# Mutating a minibinder against an acetyltransferase

This acetyltransferase site posed a mixed chemical problem: nonpolar side chains, which favor burial, lay among charged groups and exposed backbone, which need polar partners when water is displaced.

Target sequence: MSANQPATPSANEPPGAPAVTRLSRYTTTDQDEILGSGEDPFGVAEAGLTWLPKEEHFGVRLDGRLVAHAGLLRLSVAVEGEKTEVMGVGGVAVAPGVRGRGLARLVLAAALDHARTQGPRHALLFCRPPLVPLYQRLGWHPLDTDVLVEQPGSRVVTMPLRTMVTPLHDDAHWPPGRVRLHSLPM

Starting binder: DYEERRREKLKEIVREVFRKRGEEPDPEKVTQIAYALARNFPSGSSREEIEKEIERLMEETFSHPAFFQ

Modelled complex:
């Protein structure tokens, strides 16, 4: 019995691309299958923050092996005090041996197609500075303002990673100003 | 405050589930799970529902903002 369900194909999916499927869970074992045991070669764990899990997961398998993932978590944010919600995107990973084949675009497209049905008008992610150009090519835009996030112990800290957003609807416009996330980051 | 008190109560439940499974409670993991529970479960959820979610979250990965190599 398979725990995976097919994701709705993206309208931008190239012909002949591997299928993106919904995953019912995303464990440390699953992540290790993509990235290898215990590795964080981009230093994301070094941000020193406590993170939330994603609640919805999208994956690509090649020959039975999980090789790509993206996850979603709905978040409450405020921009200059104006409250709204965004779809947080995270856990974006592609196995080293199959990078450069468009799998990040494919898995993100499926995740964003789902996000478009959920109500929020933007998606949001955090990434290290060297990845900003890659996400810009995928239609994301970096924020140049401070982004504040919660941390345990009632602390509010400035997010040390770059924050990027993308509209989920053609008429969505990200407002200017400081962003406050009303939760731990993801 | 109410949210902080609620998270402290949830942490104790999380610790109990770790101990029932014979696992040592990692303070950071306990905190992460408690914060996830507080988001997803309104006050008044049954103890059984909370414990099942804790067991699920113990298996989930909490790392990795977006990255791609």
């Amino acid at each position: 019995m398979s725990a995976n369900q097919p994701a709705t194909p993206s309208a931008n999916e190239p012909p002949g691309a591997p299928a993106v499927t919904r995953l019912s869970r995303y464990t440390t074992t699953d992540q290790d299958e993509i990235l290898g045991s215990g590795e964080d070669p981009f230093g994301v764990a070094e941000a020193g923050l406590t993170w939330l899990p994603k609640e919805e997961h999208f994956g690509v398998r090649l020959d039975g092996r999980l090789v790509a993932h993206a996850g979603l978590l709905r978040l409450s944010v405020a921009v200059e005090g104006e409250k709204t919600e965004v779809m947080g995107v995270g856990g974006v990973a592609v196995a080293p041996g199959v990078r450069g084949r468009g799998l990040a675009r494919l898995v993100l497209a499926a995740a964003l197609d789902h996000a478009r049905t959920q109500g929020p008008r933007h998606a949001l992610l955090f990434c290290r500075p060297p990845l900003v150009p890659l996400y810009q090519r995928l239609g994301w835009h970096p924020l140049d303002t401070d982004v504040l996030v919660e941390q345990p112990g009632s602390r509010v800290v400035t997010m040390p990673l770059r924050t990027m957003v993308t509209p989920l609807h053609d008429d969505a416009h990200w407002p200017p100003g400081r962003v406050r996330l009303h939760s731990l980051p993801m | 405050d109410y949210e902080e008190r609620r998270r402290e109560k949830l942490k104790e439940i999380v610790r109990e589930v770790f101990r029932k499974r014979g696992e040592e409670p990692d303070p950071e993991k306990v905190t992460q799970i408690a914060y996830a529970l507080a988001r997803n479960f309104p006050s008044g959820s049954s103890r059984e529902e909370i414990e099942k979610e804790i067991e699920r979250l113990m298996e989930e990965t909490f790392s990795h903002p977006a990255f791609f190599q």

The 69-residue binder met the site through its second helix and C-terminal loop. Each round mutated the parent sequence, the best binder up to that point. All structures and outcomes were computed, and these predictions remain untested by experiment.

## p.Thr61Pro, p.Ser63Gly and p.Phe67Gly

In silico, affinity improved with p.Thr61Pro, p.Ser63Gly and p.Phe67Gly, and this variant became the parent sequence. Pro61 lost a backbone hydrogen bond to target Tyr26 but extended its packing to Thr28 and Gln31. Gly63 gave up bonds to target Gln31 and Lys54. Gly67 shed side-chain packing, kept its backbone bond to target Val92 and added one to Tyr135. Glycine's flexibility may have helped the loop settle, although no mutation was isolated.

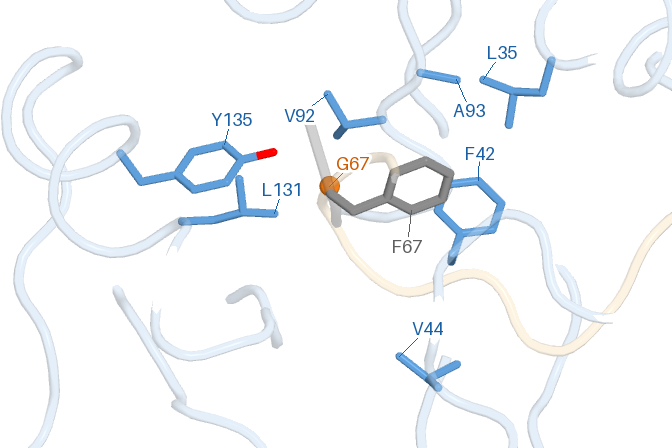
Position 67 in p.Phe67Gly near target Leu35, Phe42, Val92 and Tyr135, with the old side chain gray, the new residue orange and the target blue. The close-ups each come from a single predicted structure, whose polar contacts are dashed; the text counts only contacts that most of the models share.

## p.Arg39Ile and p.Glu59Gln

Introducing p.Arg39Ile and p.Glu59Gln sharply lowered predicted binding. In helix 2, Arg39 had packed against target Leu73 and hydrogen-bonded to the Arg74 backbone; the shorter, nonpolar isoleucine touched Leu52 instead. In helix 3, neutral Gln59 lost the salt bridge to target Arg25. Either polar loss could have contributed.

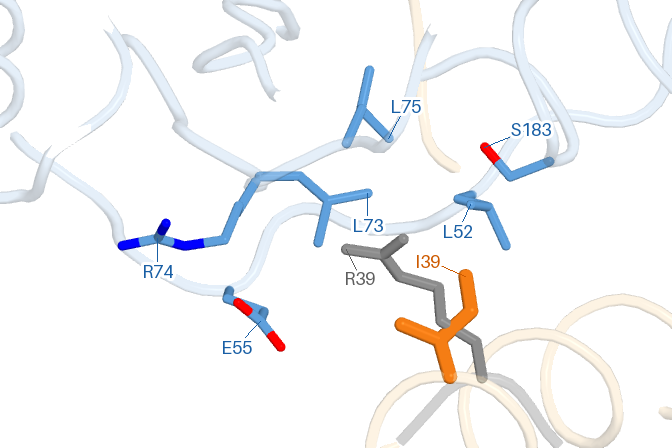
The p.Arg39Ile mutation beside target Leu52, Leu73 and Arg74.

## p.Arg39Gly and p.Glu59Arg

The modelled outcome of p.Arg39Gly and p.Glu59Arg was a less stable complex. Gly39 made no persistent target contact. Arg59 lay against target Thr27, but its positive charge could not replace glutamate as a partner for Arg25.

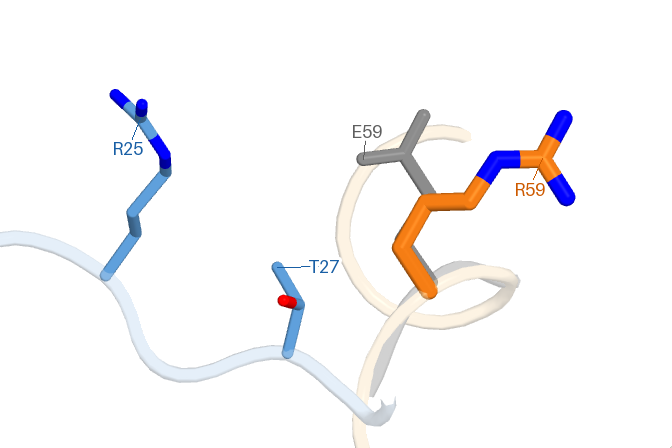
The p.Glu59Arg mutation beside target Arg25 and Thr27.

## p.Glu59Tyr and p.Gly67Phe

Swapping in p.Glu59Tyr and p.Gly67Phe gave a weaker predicted binder. Tyr59 traded the salt bridge with target Arg25 for packing on Thr27. Phe67 contacted target Pro41 and Phe42 but lost the backbone bonds to Val92 and Tyr135, suggesting that the ring displaced the loop.

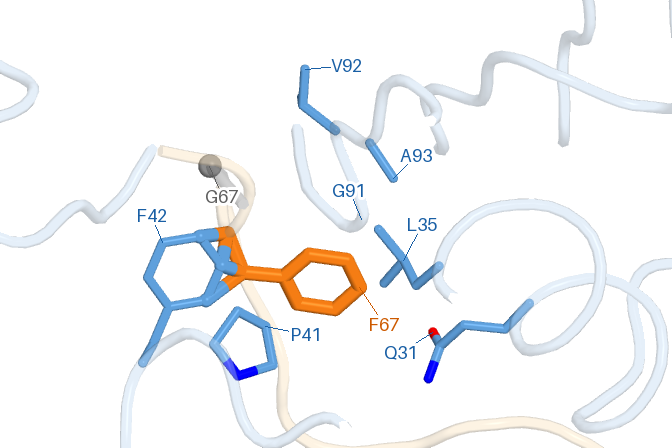
The p.Gly67Phe mutation among target Pro41, Phe42 and Val92.

## p.His64Ser and p.Pro65Ala

According to the prediction, the variant with p.His64Ser and p.Pro65Ala bound about as well as the parent sequence, which was retained. Ser64 packed less extensively than histidine but added a side-chain hydrogen bond to target Lys54. Ala65 lost contact with target Val44, Trp51 and Leu161 while gaining a backbone bond to Val92. These changes may have offset one another.

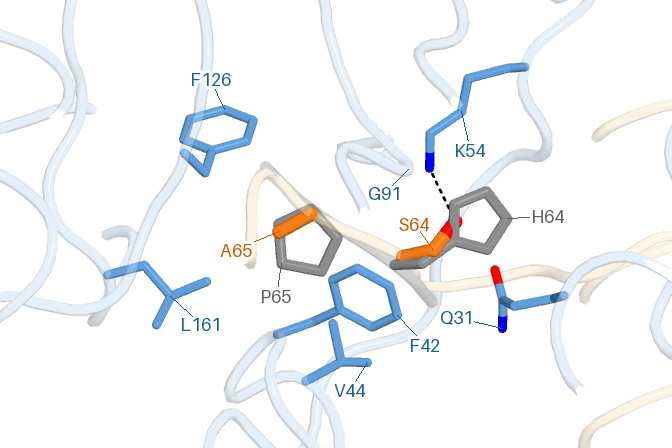
The p.His64Ser and p.Pro65Ala mutations near target Phe42, Lys54, Gly91 and Phe126.

## p.Glu4Trp and p.Arg7Glu

Computed affinity declined steeply with p.Glu4Trp and p.Arg7Glu. In helix 1, Glu4 had only grazed target Ser154, and neither Arg7 nor the replacements held a target contact. Elsewhere, binder Tyr35 shifted from target Pro152 toward Leu52 and Glu150, and binder Phe62 left Leu52. Direct contacts did not explain the decline; an effect on the binder's fold was possible.

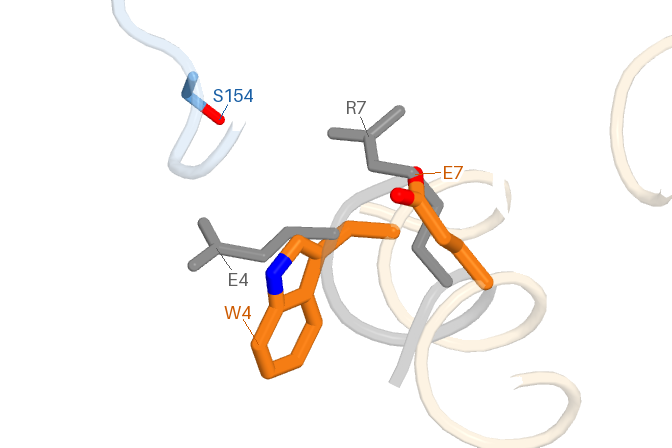
The p.Glu4Trp and p.Arg7Glu mutations, shown with target Ser154.

## p.Tyr35His, p.Pro61Phe and p.Gln69Ile

Introducing p.Tyr35His, p.Pro61Phe and p.Gln69Ile greatly reduced predicted binding. Previously, Tyr35 had rested on target Pro152 and Leu184, Pro61 against Tyr26 through Thr28 and Gln31, and Gln69 on Pro41. The variant could not be placed reliably, so its new contacts and the cause remained unknown.

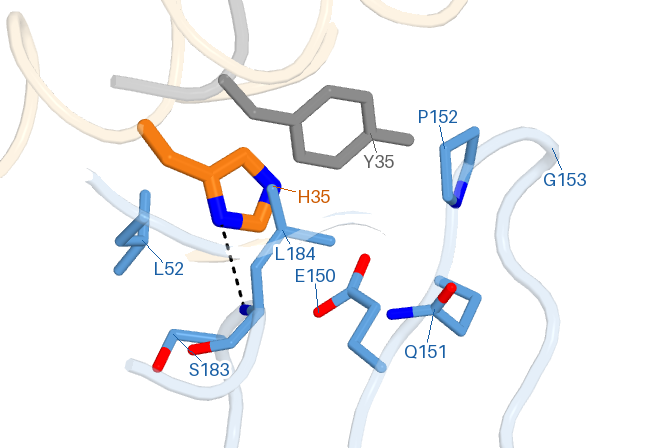
The site of p.Tyr35His near target Pro152 and Leu184.

## p.Asp1Tyr and p.Ala66Gln

Together, p.Asp1Tyr and p.Ala66Gln destabilized the modelled complex. Position 1 had no lasting target contact with either residue. Ala66 had nestled against target Val92, Leu125 and Tyr135 and bonded backbone to backbone with Phe126. Gln66 lost all of this and met target Arg128 instead, probably because it outgrew the space.

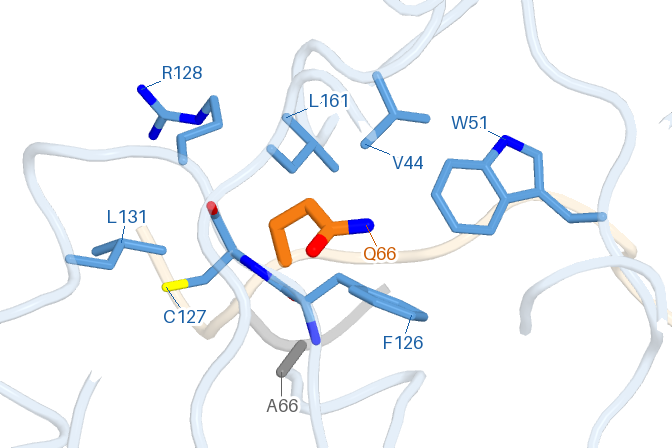
The p.Ala66Gln mutation near target Phe126 and Arg128.

## p.Tyr35Phe, p.Glu59Lys and p.Ala66Ile

Swapping in p.Tyr35Phe, p.Glu59Lys and p.Ala66Ile left the binder weaker in the model. Phe35 preserved the ring contacts with target Pro152 and Leu184, whereas Lys59 forfeited the bridge to Arg25. Ile66 left the alanine's niche for target Pro41 and Phe42, suggesting that nonpolar character could not compensate for bulk.

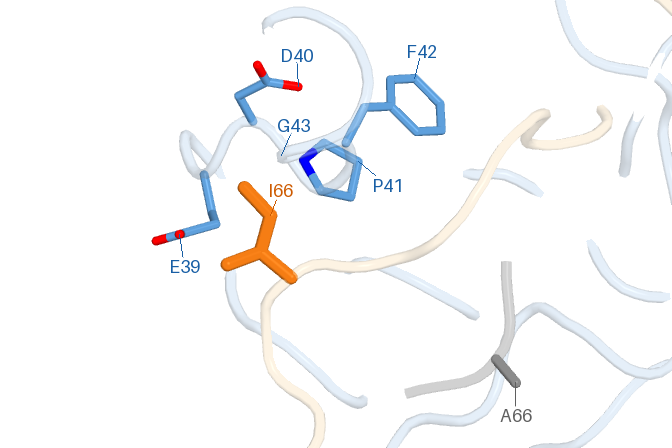
The p.Ala66Ile mutation near target Pro41 and Phe42, with the old binder superimposed on the new pose.

## p.Arg39Tyr and p.Ala66Met

The variant with p.Arg39Tyr and p.Ala66Met was predicted to bind far worse than the parent sequence. Tyr39 kept a hydrogen bond to the target Arg74 backbone and added one to Ser76, but exchanged Leu73 for Leu52 and Ser183. Met66 moved to target Phe42 and Arg128, bonding to the Val92 backbone instead of Phe126. Even this flexible side chain appeared too large for the alanine's place.

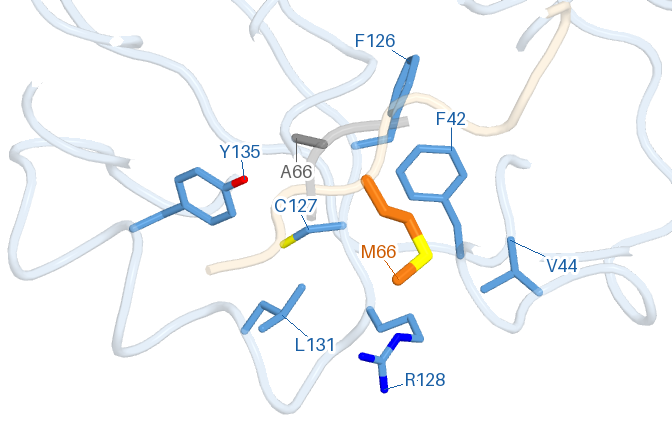
The p.Ala66Met mutation among target Phe42, Phe126, Arg128 and Tyr135.

## p.Glu59Gln and p.Pro61Tyr

In silico, affinity fell markedly with p.Glu59Gln and p.Pro61Tyr. The mutations removed the charge that paired with target Arg25 and the compact ring that lay against Tyr26 through Thr28. No trustworthy binding geometry emerged, as in the earlier round with an aromatic residue at binder position 61.

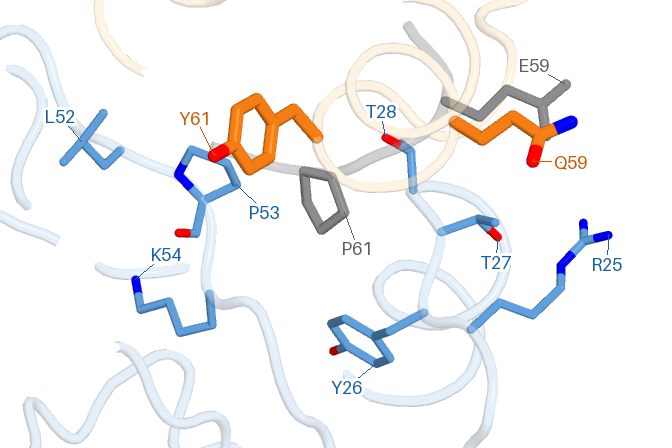
The p.Glu59Gln and p.Pro61Tyr mutations near target Arg25, Tyr26 and Thr28, with the variant superimposed on the earlier design's pose.

## p.Glu4Gln, p.Glu60Lys and p.Gly67Arg

Introducing p.Glu4Gln, p.Glu60Lys and p.Gly67Arg left predicted binding essentially intact, and the parent sequence stayed. Gln4 still only brushed target Ser154. Lys60 replaced glancing contacts with packing on target Pro53 and hydrogen bonds to the Lys54 backbone and His57. Arg67 lost glycine's backbone bonds and formed a salt bridge with target Asp40, though close to the positive Arg99. Gains and losses plausibly balanced.

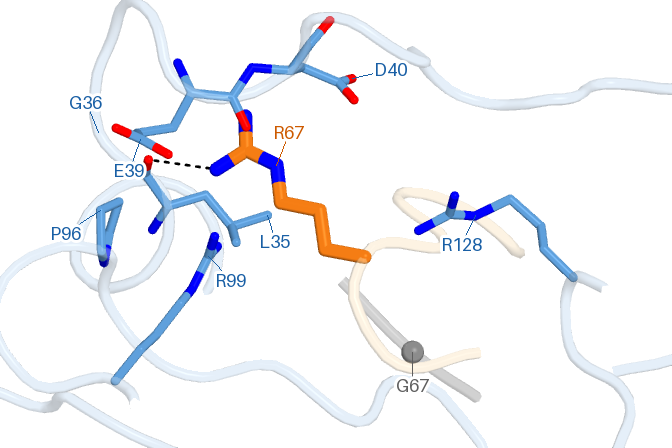
The p.Gly67Arg mutation near target Leu35, Asp40 and Arg99.

## p.His64Ser and p.Gln69Met

The computed outcome of p.His64Ser and p.Gln69Met was a more stable complex, and both were carried forward. Ser64 again added a hydrogen bond to target Lys54, while binder Pro65 gained packing on Phe42 and a backbone bond to Val92. Met69 left target Pro41 and Arg99 for a largely nonpolar patch suited to methionine: Ala104, Leu134, Tyr135 and Leu138. The earlier neutral result with Ser64 could therefore have reflected the loss of Pro65, the absence of Met69, or both.

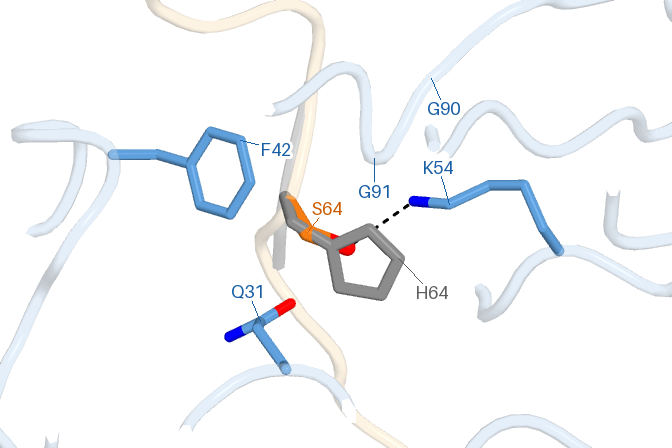
The p.His64Ser mutation beside target Phe42, Lys54 and Gly91.

## p.Glu28His and p.Asn40Arg

Swapping in p.Glu28His and p.Asn40Arg produced a stronger predicted binder, which became the parent sequence. Both lay in helix 2. Whereas Glu28 had scarcely reached target Leu49, His28 hydrogen-bonded to its backbone and to Thr50, also packing against the latter. Arg40 replaced asparagine's hydrogen bond to target Glu55 with a salt bridge and packing. Either could have supplied the gain.

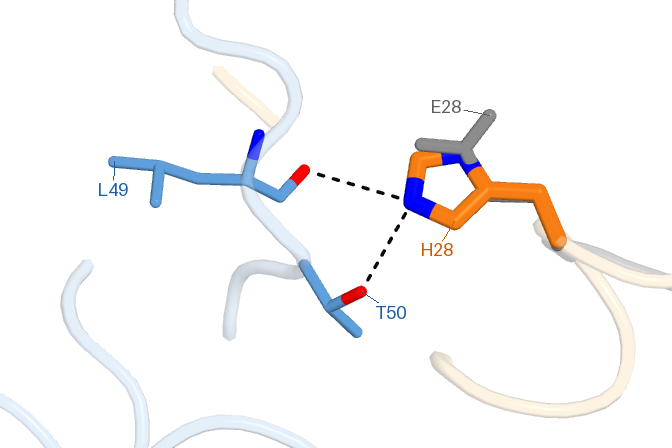
The p.Glu28His mutation beside target Leu49 and Thr50.

## p.Arg40Glu and p.Leu57Ile

According to the prediction, the variant with p.Arg40Glu and p.Leu57Ile bound worse and was not kept. Glu40 put a negative charge beside target Glu55, and binder Arg39 also lost its salt bridge to that residue. Ile57 gave up only a marginal contact with target Pro53, making charge repulsion the likelier explanation.

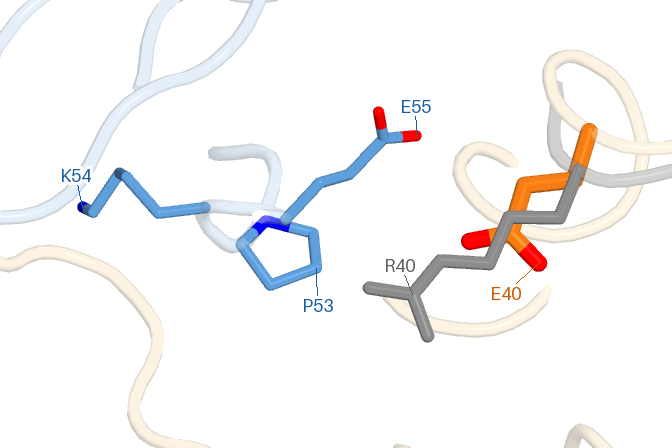
The p.Arg40Glu mutation near target Pro53, Lys54 and Glu55.

## The best design and what the target favored

The best design combined p.Glu28His, p.Asn40Arg, p.Thr61Pro, p.Ser63Gly, p.His64Ser, p.Phe67Gly and p.Gln69Met. Its predicted binding was far better than that of the starting binder, and its interface was modelled with confidence.

Final binder: DYEERRREKLKEIVREVFRKRGEEPDPHKVTQIAYALARRFPSGSSREEIEKEIERLMEEPFGSPAGFM

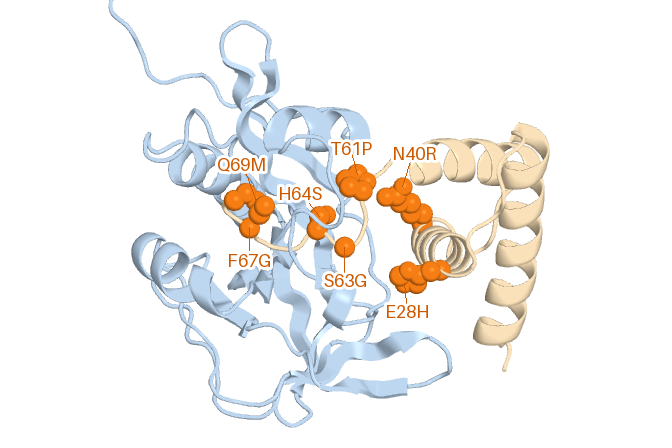
The whole final complex, with the target pale blue, the binder pale orange and side chains that differ from the start as orange spheres.

Because mutations came in groups, individual preferences remained inferences. Along the binder's helices, the predictions favored complementary charges: Arg39 and Arg40 facing target Glu55, and Glu59 facing target Arg25. They also favored hydrogen bonding from His28 to target Leu49 and Thr50, and an aromatic ring at binder position 35 against target Pro152 and Leu184.

In the binder's loop, the predictions favored compact residues: Pro61 against target Tyr26 through Thr28, then Ser64, Pro65, Ala66 and Gly67 bonding to the target backbone at Gly91, Val92 and Phe126. Binder Phe62 supplied packing on target Leu52 and Pro53 and was never varied. Met69 was less certain, since its contacts did not persist in the final model.

The predictions argued against enlarging binder Ala66, placing aromatic rings at 61 or 67, replacing Arg39 or Glu59, and putting a negative charge at 40.